Side-chain changes in a nanobody directed at a secreted SH3 domain protein

The starting design is a 116-residue nanobody that lays its three CDR loops and part of its framework against helices and loops of the target, a secreted SH3 domain protein from Lactobacillaceae (possibly a single domain of it). All structures and binding outcomes described here are computed, not measured.

Target sequence: MTTMLRYAGAKVDKMQLAREMPRSKDPNKGYIGNPWDRSGVTIFPPALIGLVQKYAGNAINMTGMSFDAIRYQVGLRQHPVVAWLTLHGFPYHAVVVIGYDASNVTYLDCWTNQRGTMSIAAFEKNWQTQKRRAISY

Starting nanobody: EVKLVESGGGLVQPGGSLRLSCAASGSLSSLNFVGWYRQTPGKQRDLVADISSRGRTLYGDSVKGRFTISRDNTKNTVYLQMNSLKPEDTAVYYCYGATATKGFYWGQGTQVTVSS

Here is the predicted structure of the unmutated complex.
């Protein structure tokens, strides 16, 4: 999420976002566990709308939309999209989609701290296993 | 379900002005943003402008300073005022928008032709 907000021009760091992040046993209401350490599990788009709105000036919950919606956000509006995938053996891994072409998706992965690429088909499969959770602005 | 219907396209000389309208069949306030993109045959879609429910505007680089987007929630309509039109502005202009949770919607398009 920090990366997406910096694309929107927000001056914010991971520590500030972690302090402002809501906490709950329900990931639709807040972060499960401690976002500063390994006890943290996940947070989902409904709980992030307020922070995205605050720092980006707008927020759109894209959960359940098609990949064409990601194309509109990334390609037409040039806004990154945070998407939840099953990846790296984690069921709730979030990546920041920043690009695509006819066959592939380009994303930033905070776990590897690197840019990654996968086919659109693989992206859609891994995204679907996470109920197509996504958020943008 | 939201339907978006464009109007106001036509033929205009270079340097002229035109105002496009996009009428929404549902409440315009239910759309997170509404705006315009354009399509020229053989080219990729080009962002023209959009406006959020809170009034935040976004303009494509090629139209900044010449085009103005506005919204009238009482008429459920978004307007695009196009000034200083150039031949390269010739395209089909599509109204588009997104709801907060349901997806993207777009209209059938209106032709704008700028020709001397």
């Amino acid at each position: 999420m920090t990366t997406m907000l910096r694309y929107a021009g927000a001056k914010v760091d991971k520590m500030q976002l972690a302090r402002e992040m809501p906490r709950s046993k329900d990931p639709n209401k807040g972060y499960i566990g401690n976002p500063w350490d390994r006890s943290g599990v996940t947070i989902f788009p409904p709980a992030l709308i307020g922070l995205v709105q605050k720092y980006a000036g707008n927020a759109i919950n894209m959960t359940g939309m098609s990949f064409d919606a990601i194309r509109y956000q990334v390609g037409l509006r040039q806004h990154p999209v945070v998407a939840w995938l099953t990846l790296h053996g984690f069921p709730y891994h979030a990546v920041v989609v920043i690009g695509y072409d006819a066959s592939n998706v380009t994303y930033l992965d905070c776990w590897t701290n690197q840019r990654g690429t996968m086919s659109i088909a693989a992206f859609e499969k891994n995204w679907q296993t996470q109920k197509r959770r996504a958020i943008s602005y | 379900e939201v339907k978006l219907v464009e109007s106001g396209g036509g033929l205009v000389q270079p340097g002229g002005s035109l105002r496009l309208s996009c009428a929404a069949s549902g409440s315009l306030s239910s759309l997170n943003f509404v705006g315009w993109y354009r399509q020229t045959p053989g080219k990729q879609r080009d962002l023209v402008a959009d406006i959020s429910s809170r009034g935040r505007t976004l303009y494509g680089d090629s139209v900044k300073g010449r085009f103005t987007i506005s919204r009238d929630n009482t008429k459920n309509t978004v307007y695009l005022q196009m000034n200083s039109l150039k031949p390269e502005d010739t395209a089909v202009y599509y109204c588009y928008g997104a709801t907060a949770t349901k997806g993207f919607y777009w209209g059938q398009g209106t032709q704008v032709t700028v020709s001397s």

Numbering is sequential along each chain and follows no antibody scheme. In CDR1, Asn32 hydrogen-bonds to target Asn58 and the Ala59 backbone and rests on Ile60, while Phe33 lies against target Arg77. In CDR2, Asp50 forms a salt bridge with that arginine, and Ser52, Arg54 and Arg56 meet the target between Gln53 and Asn58. Binder Tyr37, Leu47 and Tyr96 gather around target Leu76, and framework Arg45 and Trp106 engage target Tyr72. Phe104 of CDR3 covers target Met65, Ala69, Tyr72 and Gln73. Each mutant is made from and compared with the reference, the best design so far.

1. Valine in place of Phe33, in CDR1, is predicted to diminish binding. The phenyl ring lies against target Arg77, whereas the mutant cannot be placed reliably on the target. A short, branched side chain probably cannot replace the broad face that a ring offers an arginine. The starting design remains the reference.

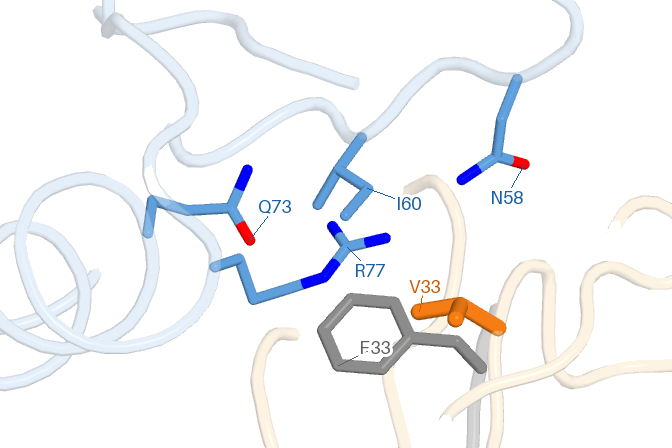
Valine (orange) in place of Phe33 (gray), with target Asn58, Ile60, Gln73 and Arg77 in blue. These views use one predicted model apiece and draw its polar contacts as dashes; the text goes by what most predictions agree on, which may be fewer bonds.

2. Threonine in place of Ser52 (CDR2) and threonine in place of Ala100 (CDR3) are together predicted to boost binding. Residue 52 still rests on target Asn58, and residue 100 still grazes target Asn61 and Met65, though no longer Ile60. Binder Arg56 loses its hydrogen bond to the target Ala56 backbone. These contacts do not explain the gain. Both mutations pass into the new reference.

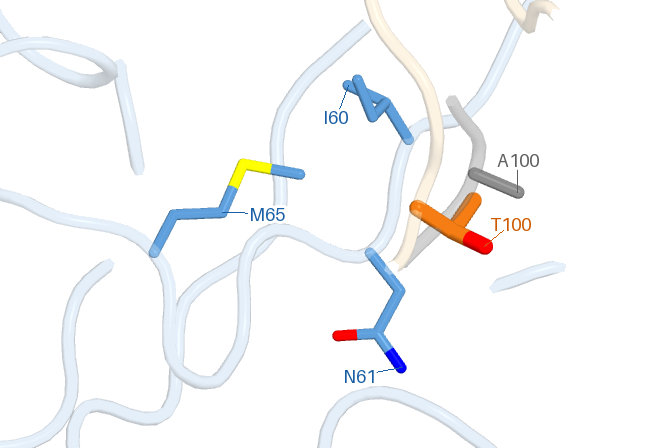
Threonine in place of Ala100, beside target Ile60, Asn61 and Met65.

3. Combining threonine in place of Asn32 with glycine in place of CDR2 Leu58 is predicted to diminish binding sharply. Thr32 preserves the asparagine's contacts, but Gly58 gives up light contact with target Arg77 and His79. Binder Phe33 gains contact with target Ile60, and binder Arg56 recovers its hydrogen bond. Glycine may loosen CDR2, although neither mutation is tested alone.

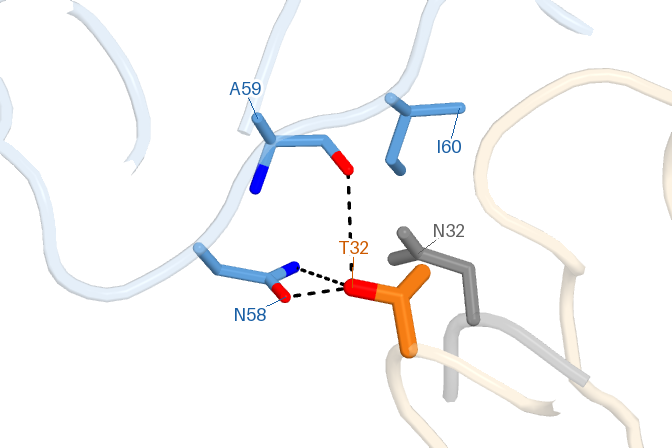
Threonine in place of Asn32, with target Asn58, Ala59 and Ile60.

4. With glutamine in place of Arg54 (CDR2) and aspartate in place of Thr99 (CDR3), predicted binding is essentially unchanged. Gln54 only brushes target Gln53, where arginine packs, and Asp99 stays at the fringe of target Ile60 and Met65. Binder Phe33 picks up target Ile60 as Phe104 releases target Gln73, so small effects may cancel. Neither mutation is kept.

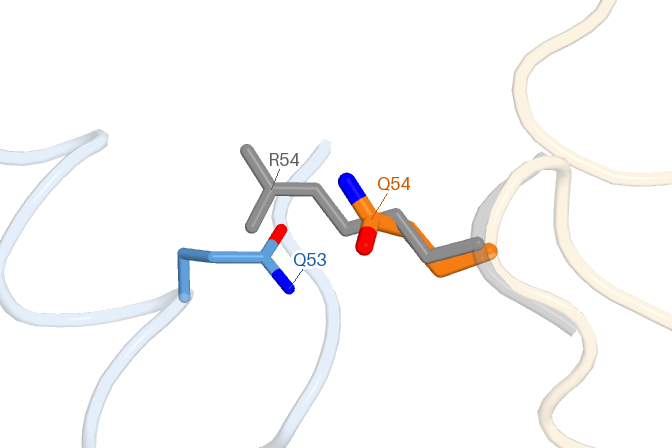
Glutamine in place of Arg54, next to target Gln53.

5. Glutamine in place of Thr99 and phenylalanine in place of Gly103, both in CDR3, are predicted to diminish binding greatly. The original residues only skim the target near Met65, yet the mutant has no dependable docking. A bulky ring replacing flexible glycine could distort the loop beside binder Phe104, but the glutamine may also contribute.

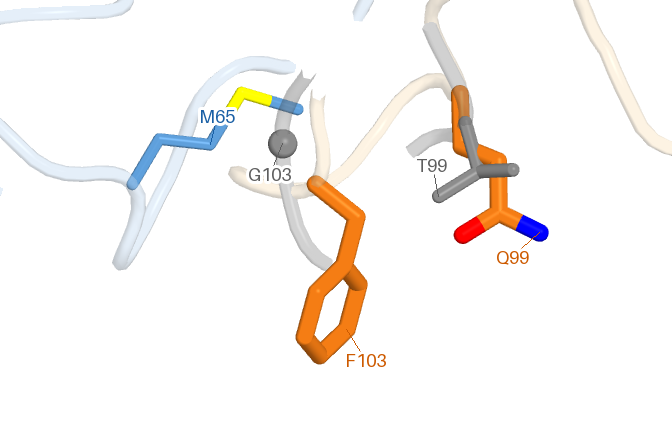
Glutamine in place of Thr99 and phenylalanine in place of Gly103, overlaid on the reference pose near target Met65.

6. Arginine in place of Asp50 is predicted to diminish binding severely. The mutation removes the CDR2 carboxylate that pairs with target Arg77, and no convincing complex emerges. The likely cause is that a longer, positive side chain now faces another positive charge.

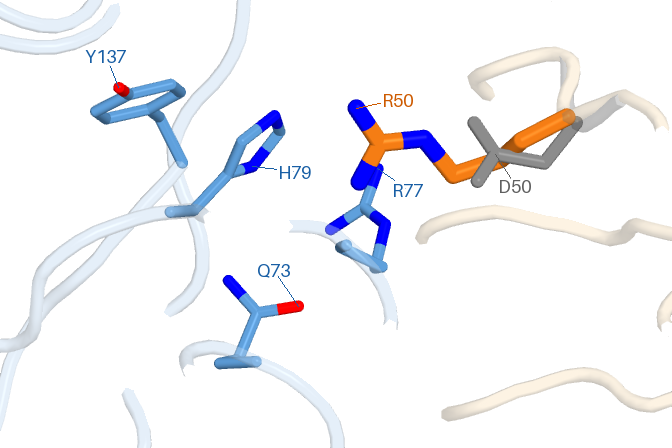
Arginine in place of Asp50, laid onto the reference pose with target Gln73, Arg77, His79 and Tyr137.

7. Lysine in place of Thr99 is predicted to boost binding greatly. Threonine lightly touches target Ile60 and Met65, and lysine merely grazes Met65. Nearby, however, binder Thr101 now packs against target Asn61 and forms a backbone-to-backbone hydrogen bond with it, while binder Phe33 reaches target Ile60. The benefit therefore seems indirect, perhaps arising from a CDR3 conformation that fits the target loop more closely. This mutant becomes the reference.

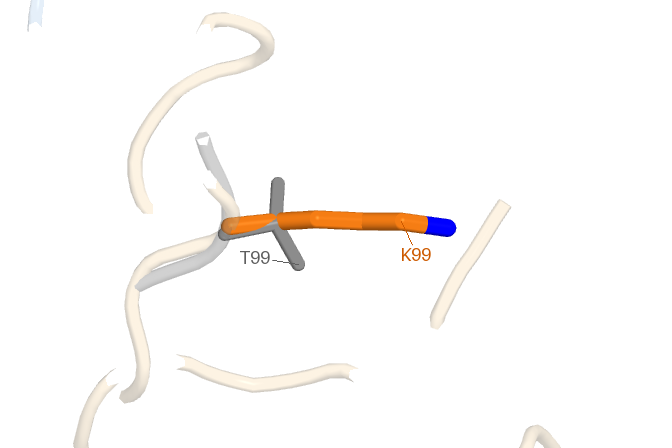
Lysine in place of Thr99, with no target residue near enough to be drawn.

8. Phenylalanine in place of Tyr96, at the base of CDR3, is predicted to diminish binding markedly. The ring keeps target Leu76 and adds Tyr72 and Arg77, while binder Leu58 loses the packing on Arg77 that it has in the reference. Wider contact is thus no guarantee of improvement. The tyrosine hydroxyl may help orient the ring or suit its partly polar surroundings.

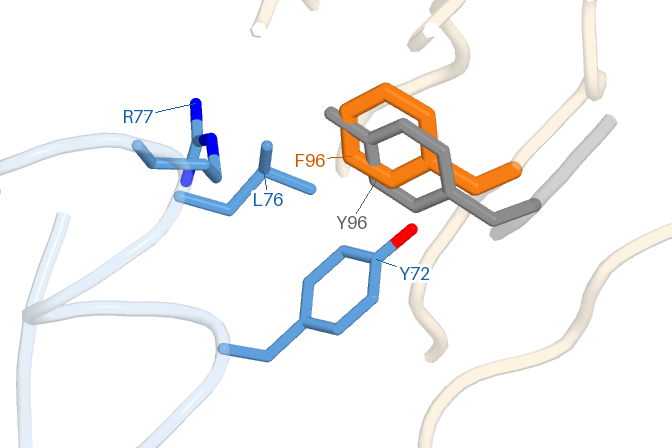
Phenylalanine in place of Tyr96, with target Tyr72, Leu76 and Arg77.

9. Isoleucine in place of Leu58 leaves predicted binding about level. Leucine rests against target Arg77, whereas its isomer only brushes Arg77 and His79. Close packing from this CDR2 position appears dispensable, and the reference stands.

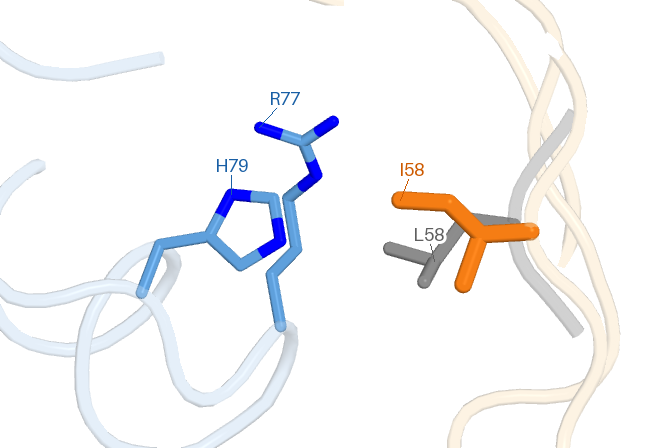
Isoleucine in place of Leu58, near target Arg77 and His79.

10. Threonine in place of Phe33 is predicted to diminish binding steeply. In the reference the ring spans target Ile60 and Arg77, and without it the nanobody's placement is uncertain. Threonine resembles valine in size and is probably too small to bridge these residues.

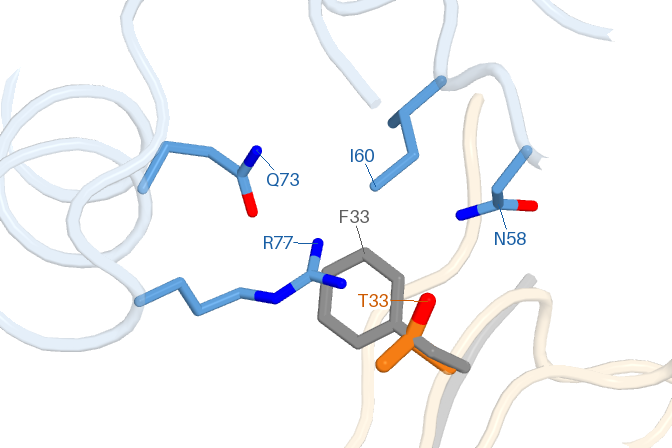
Threonine in place of Phe33, among target Asn58, Ile60, Gln73 and Arg77.

11. Alanine in place of Thr100, a reversion, makes little difference to predicted binding. Packing against target Asn61 gives way to glancing contact with Ile60, Asn61 and Met65. Thr100 is retained, but it seems to matter little once Lys99 is present.

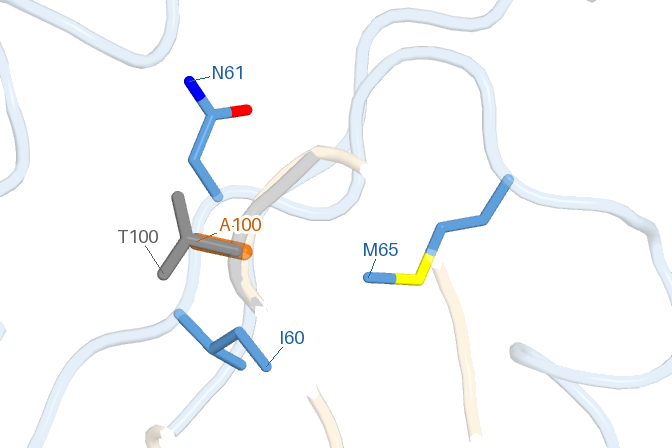
Alanine in place of Thr100, beside target Ile60, Asn61 and Met65.

12. Tryptophan in place of Tyr96, paired with tryptophan in place of Lys102, is predicted to diminish binding strongly. In the reference these CDR3 residues respectively lean on target Leu76 and skim target Met65, but the mutant yields no trustworthy arrangement. A larger ring may crowd the space at Leu76, though the two mutations cannot be separated.

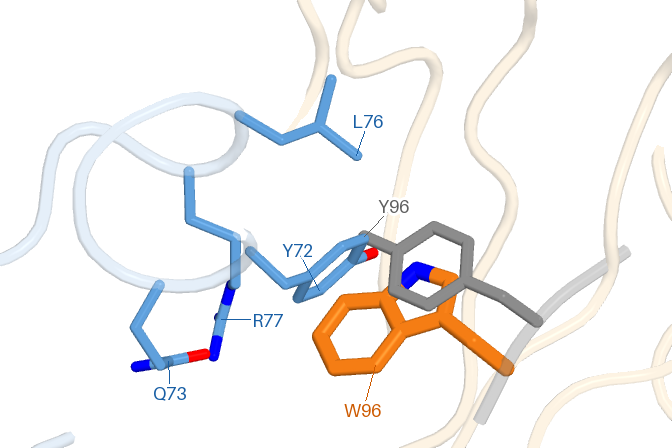
Tryptophan in place of Tyr96, with target Tyr72, Gln73, Leu76 and Arg77.

13. Together, alanine in place of Leu58 and aspartate in place of Tyr96 are predicted to diminish binding drastically. Side chains that cover target Arg77 and Leu76 are both shortened, and the binding mode becomes unclear. A charge beside nonpolar Leu76 is plausibly costly, and the alanine may add to the loss.

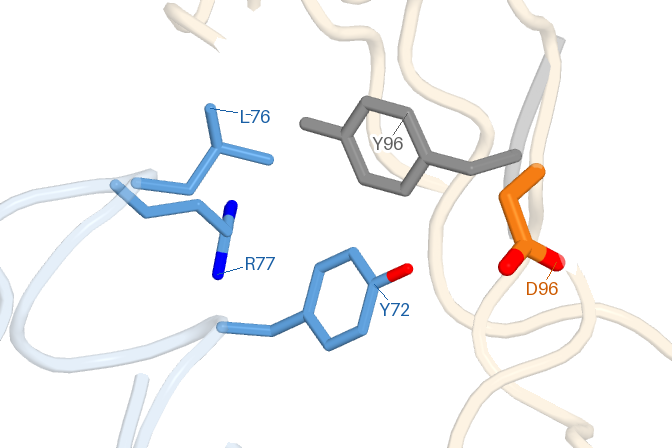
Aspartate in place of Tyr96, superposed on the reference pose with target Tyr72, Leu76 and Arg77.

14. Glutamine in place of Phe33 is predicted to diminish binding by a wide margin. The ring between target Ile60 and Arg77 is gone, and no reliable complex is obtained. Glutamine reaches further than valine or threonine, which suggests that length cannot substitute for a flat, nonpolar surface.

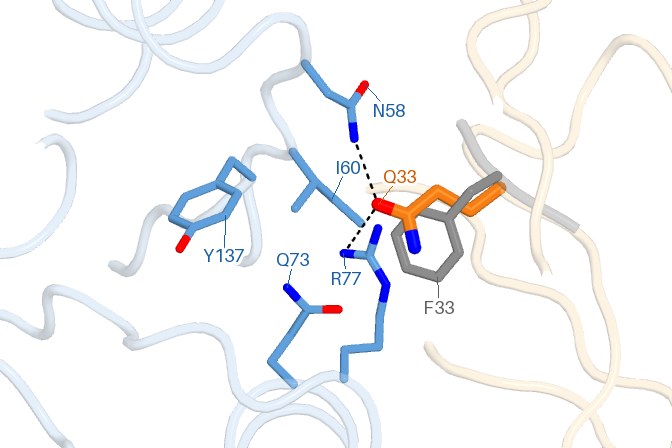
Glutamine in place of Phe33, with target Asn58, Ile60, Gln73, Arg77 and Tyr137.

15. With glutamine in place of Leu58, predicted binding holds roughly steady. A hydrogen bond to target His79 replaces packing against target Arg77, which binder Tyr96 now contacts. The site apparently accepts a polar partner about as well as a nonpolar one. The reference keeps leucine.

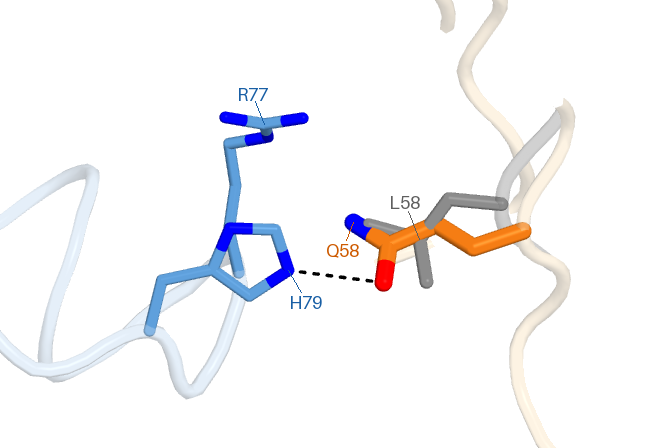
Glutamine in place of Leu58, near target Arg77 and His79.

16. Arginine in place of Asp50, now in the Lys99 background, is again predicted to diminish binding severely. The salt bridge to target Arg77 is forfeited, and the mutant finds no settled position. The added CDR3 contacts apparently cannot offset this charge reversal.

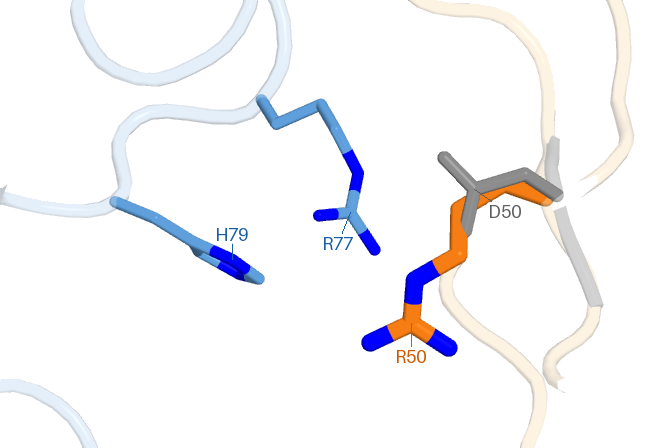
Arginine in place of Asp50, overlaid on the reference pose with target Arg77 and His79.

17. Isoleucine in place of Phe104, in CDR3, is predicted to diminish binding greatly. The ring spreads over target Met65 and the helical residues Ala69, Tyr72 and Gln73, whereas the mutant cannot be docked with any certainty. Since isoleucine is also hydrophobic, the patch probably depends on the ring's size and flatness.

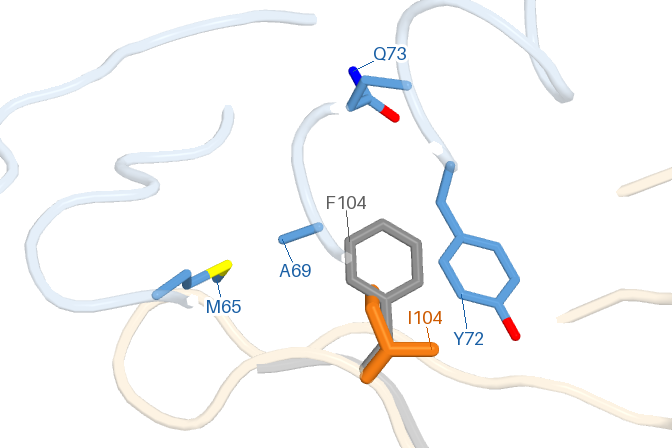
Isoleucine in place of Phe104, laid onto the reference pose with target Met65, Ala69, Tyr72 and Gln73.

The best design is mutant 7, which carries threonine in place of Ser52, lysine in place of Thr99 and threonine in place of Ala100. It is predicted to bind far better than the starting nanobody, and its interface is modelled with confidence.

Final nanobody: EVKLVESGGGLVQPGGSLRLSCAASGSLSSLNFVGWYRQTPGKQRDLVADITSRGRTLYGDSVKGRFTISRDNTKNTVYLQMNSLKPEDTAVYYCYGAKTTKGFYWGQGTQVTVSS

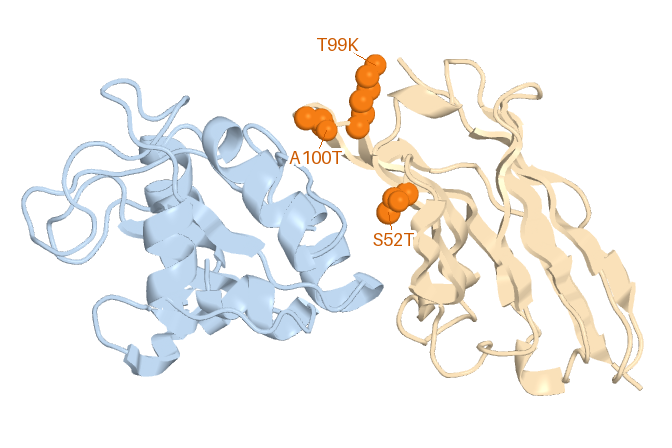
The whole final complex, with the target in pale blue, the nanobody in pale orange and the side chains that differ from the start as orange spheres.

Against this target, the predictions favor a binder that meets Arg77 with both an acidic residue, Asp50, and an aromatic ring, Phe33. They also favor tyrosine at binder position 96 against target Leu76, and phenylalanine at 104 over the patch around target Met65 and Tyr72. Lysine at 99 gives the clearest gain, apparently by letting CDR3 pair with the backbone of target Asn61. Threonine at 52 is supported only as part of a pair. There is latitude at position 100, which takes alanine or threonine, and at binder position 58, which takes leucine, isoleucine or glutamine. The predictions argue against a positive charge at 50, non-aromatic replacements at 33 or 104, and loss of the Tyr96 hydroxyl. Very small residues at 58 and added bulk at 96, 102 or 103 are also suspect, although that evidence comes only from double mutants.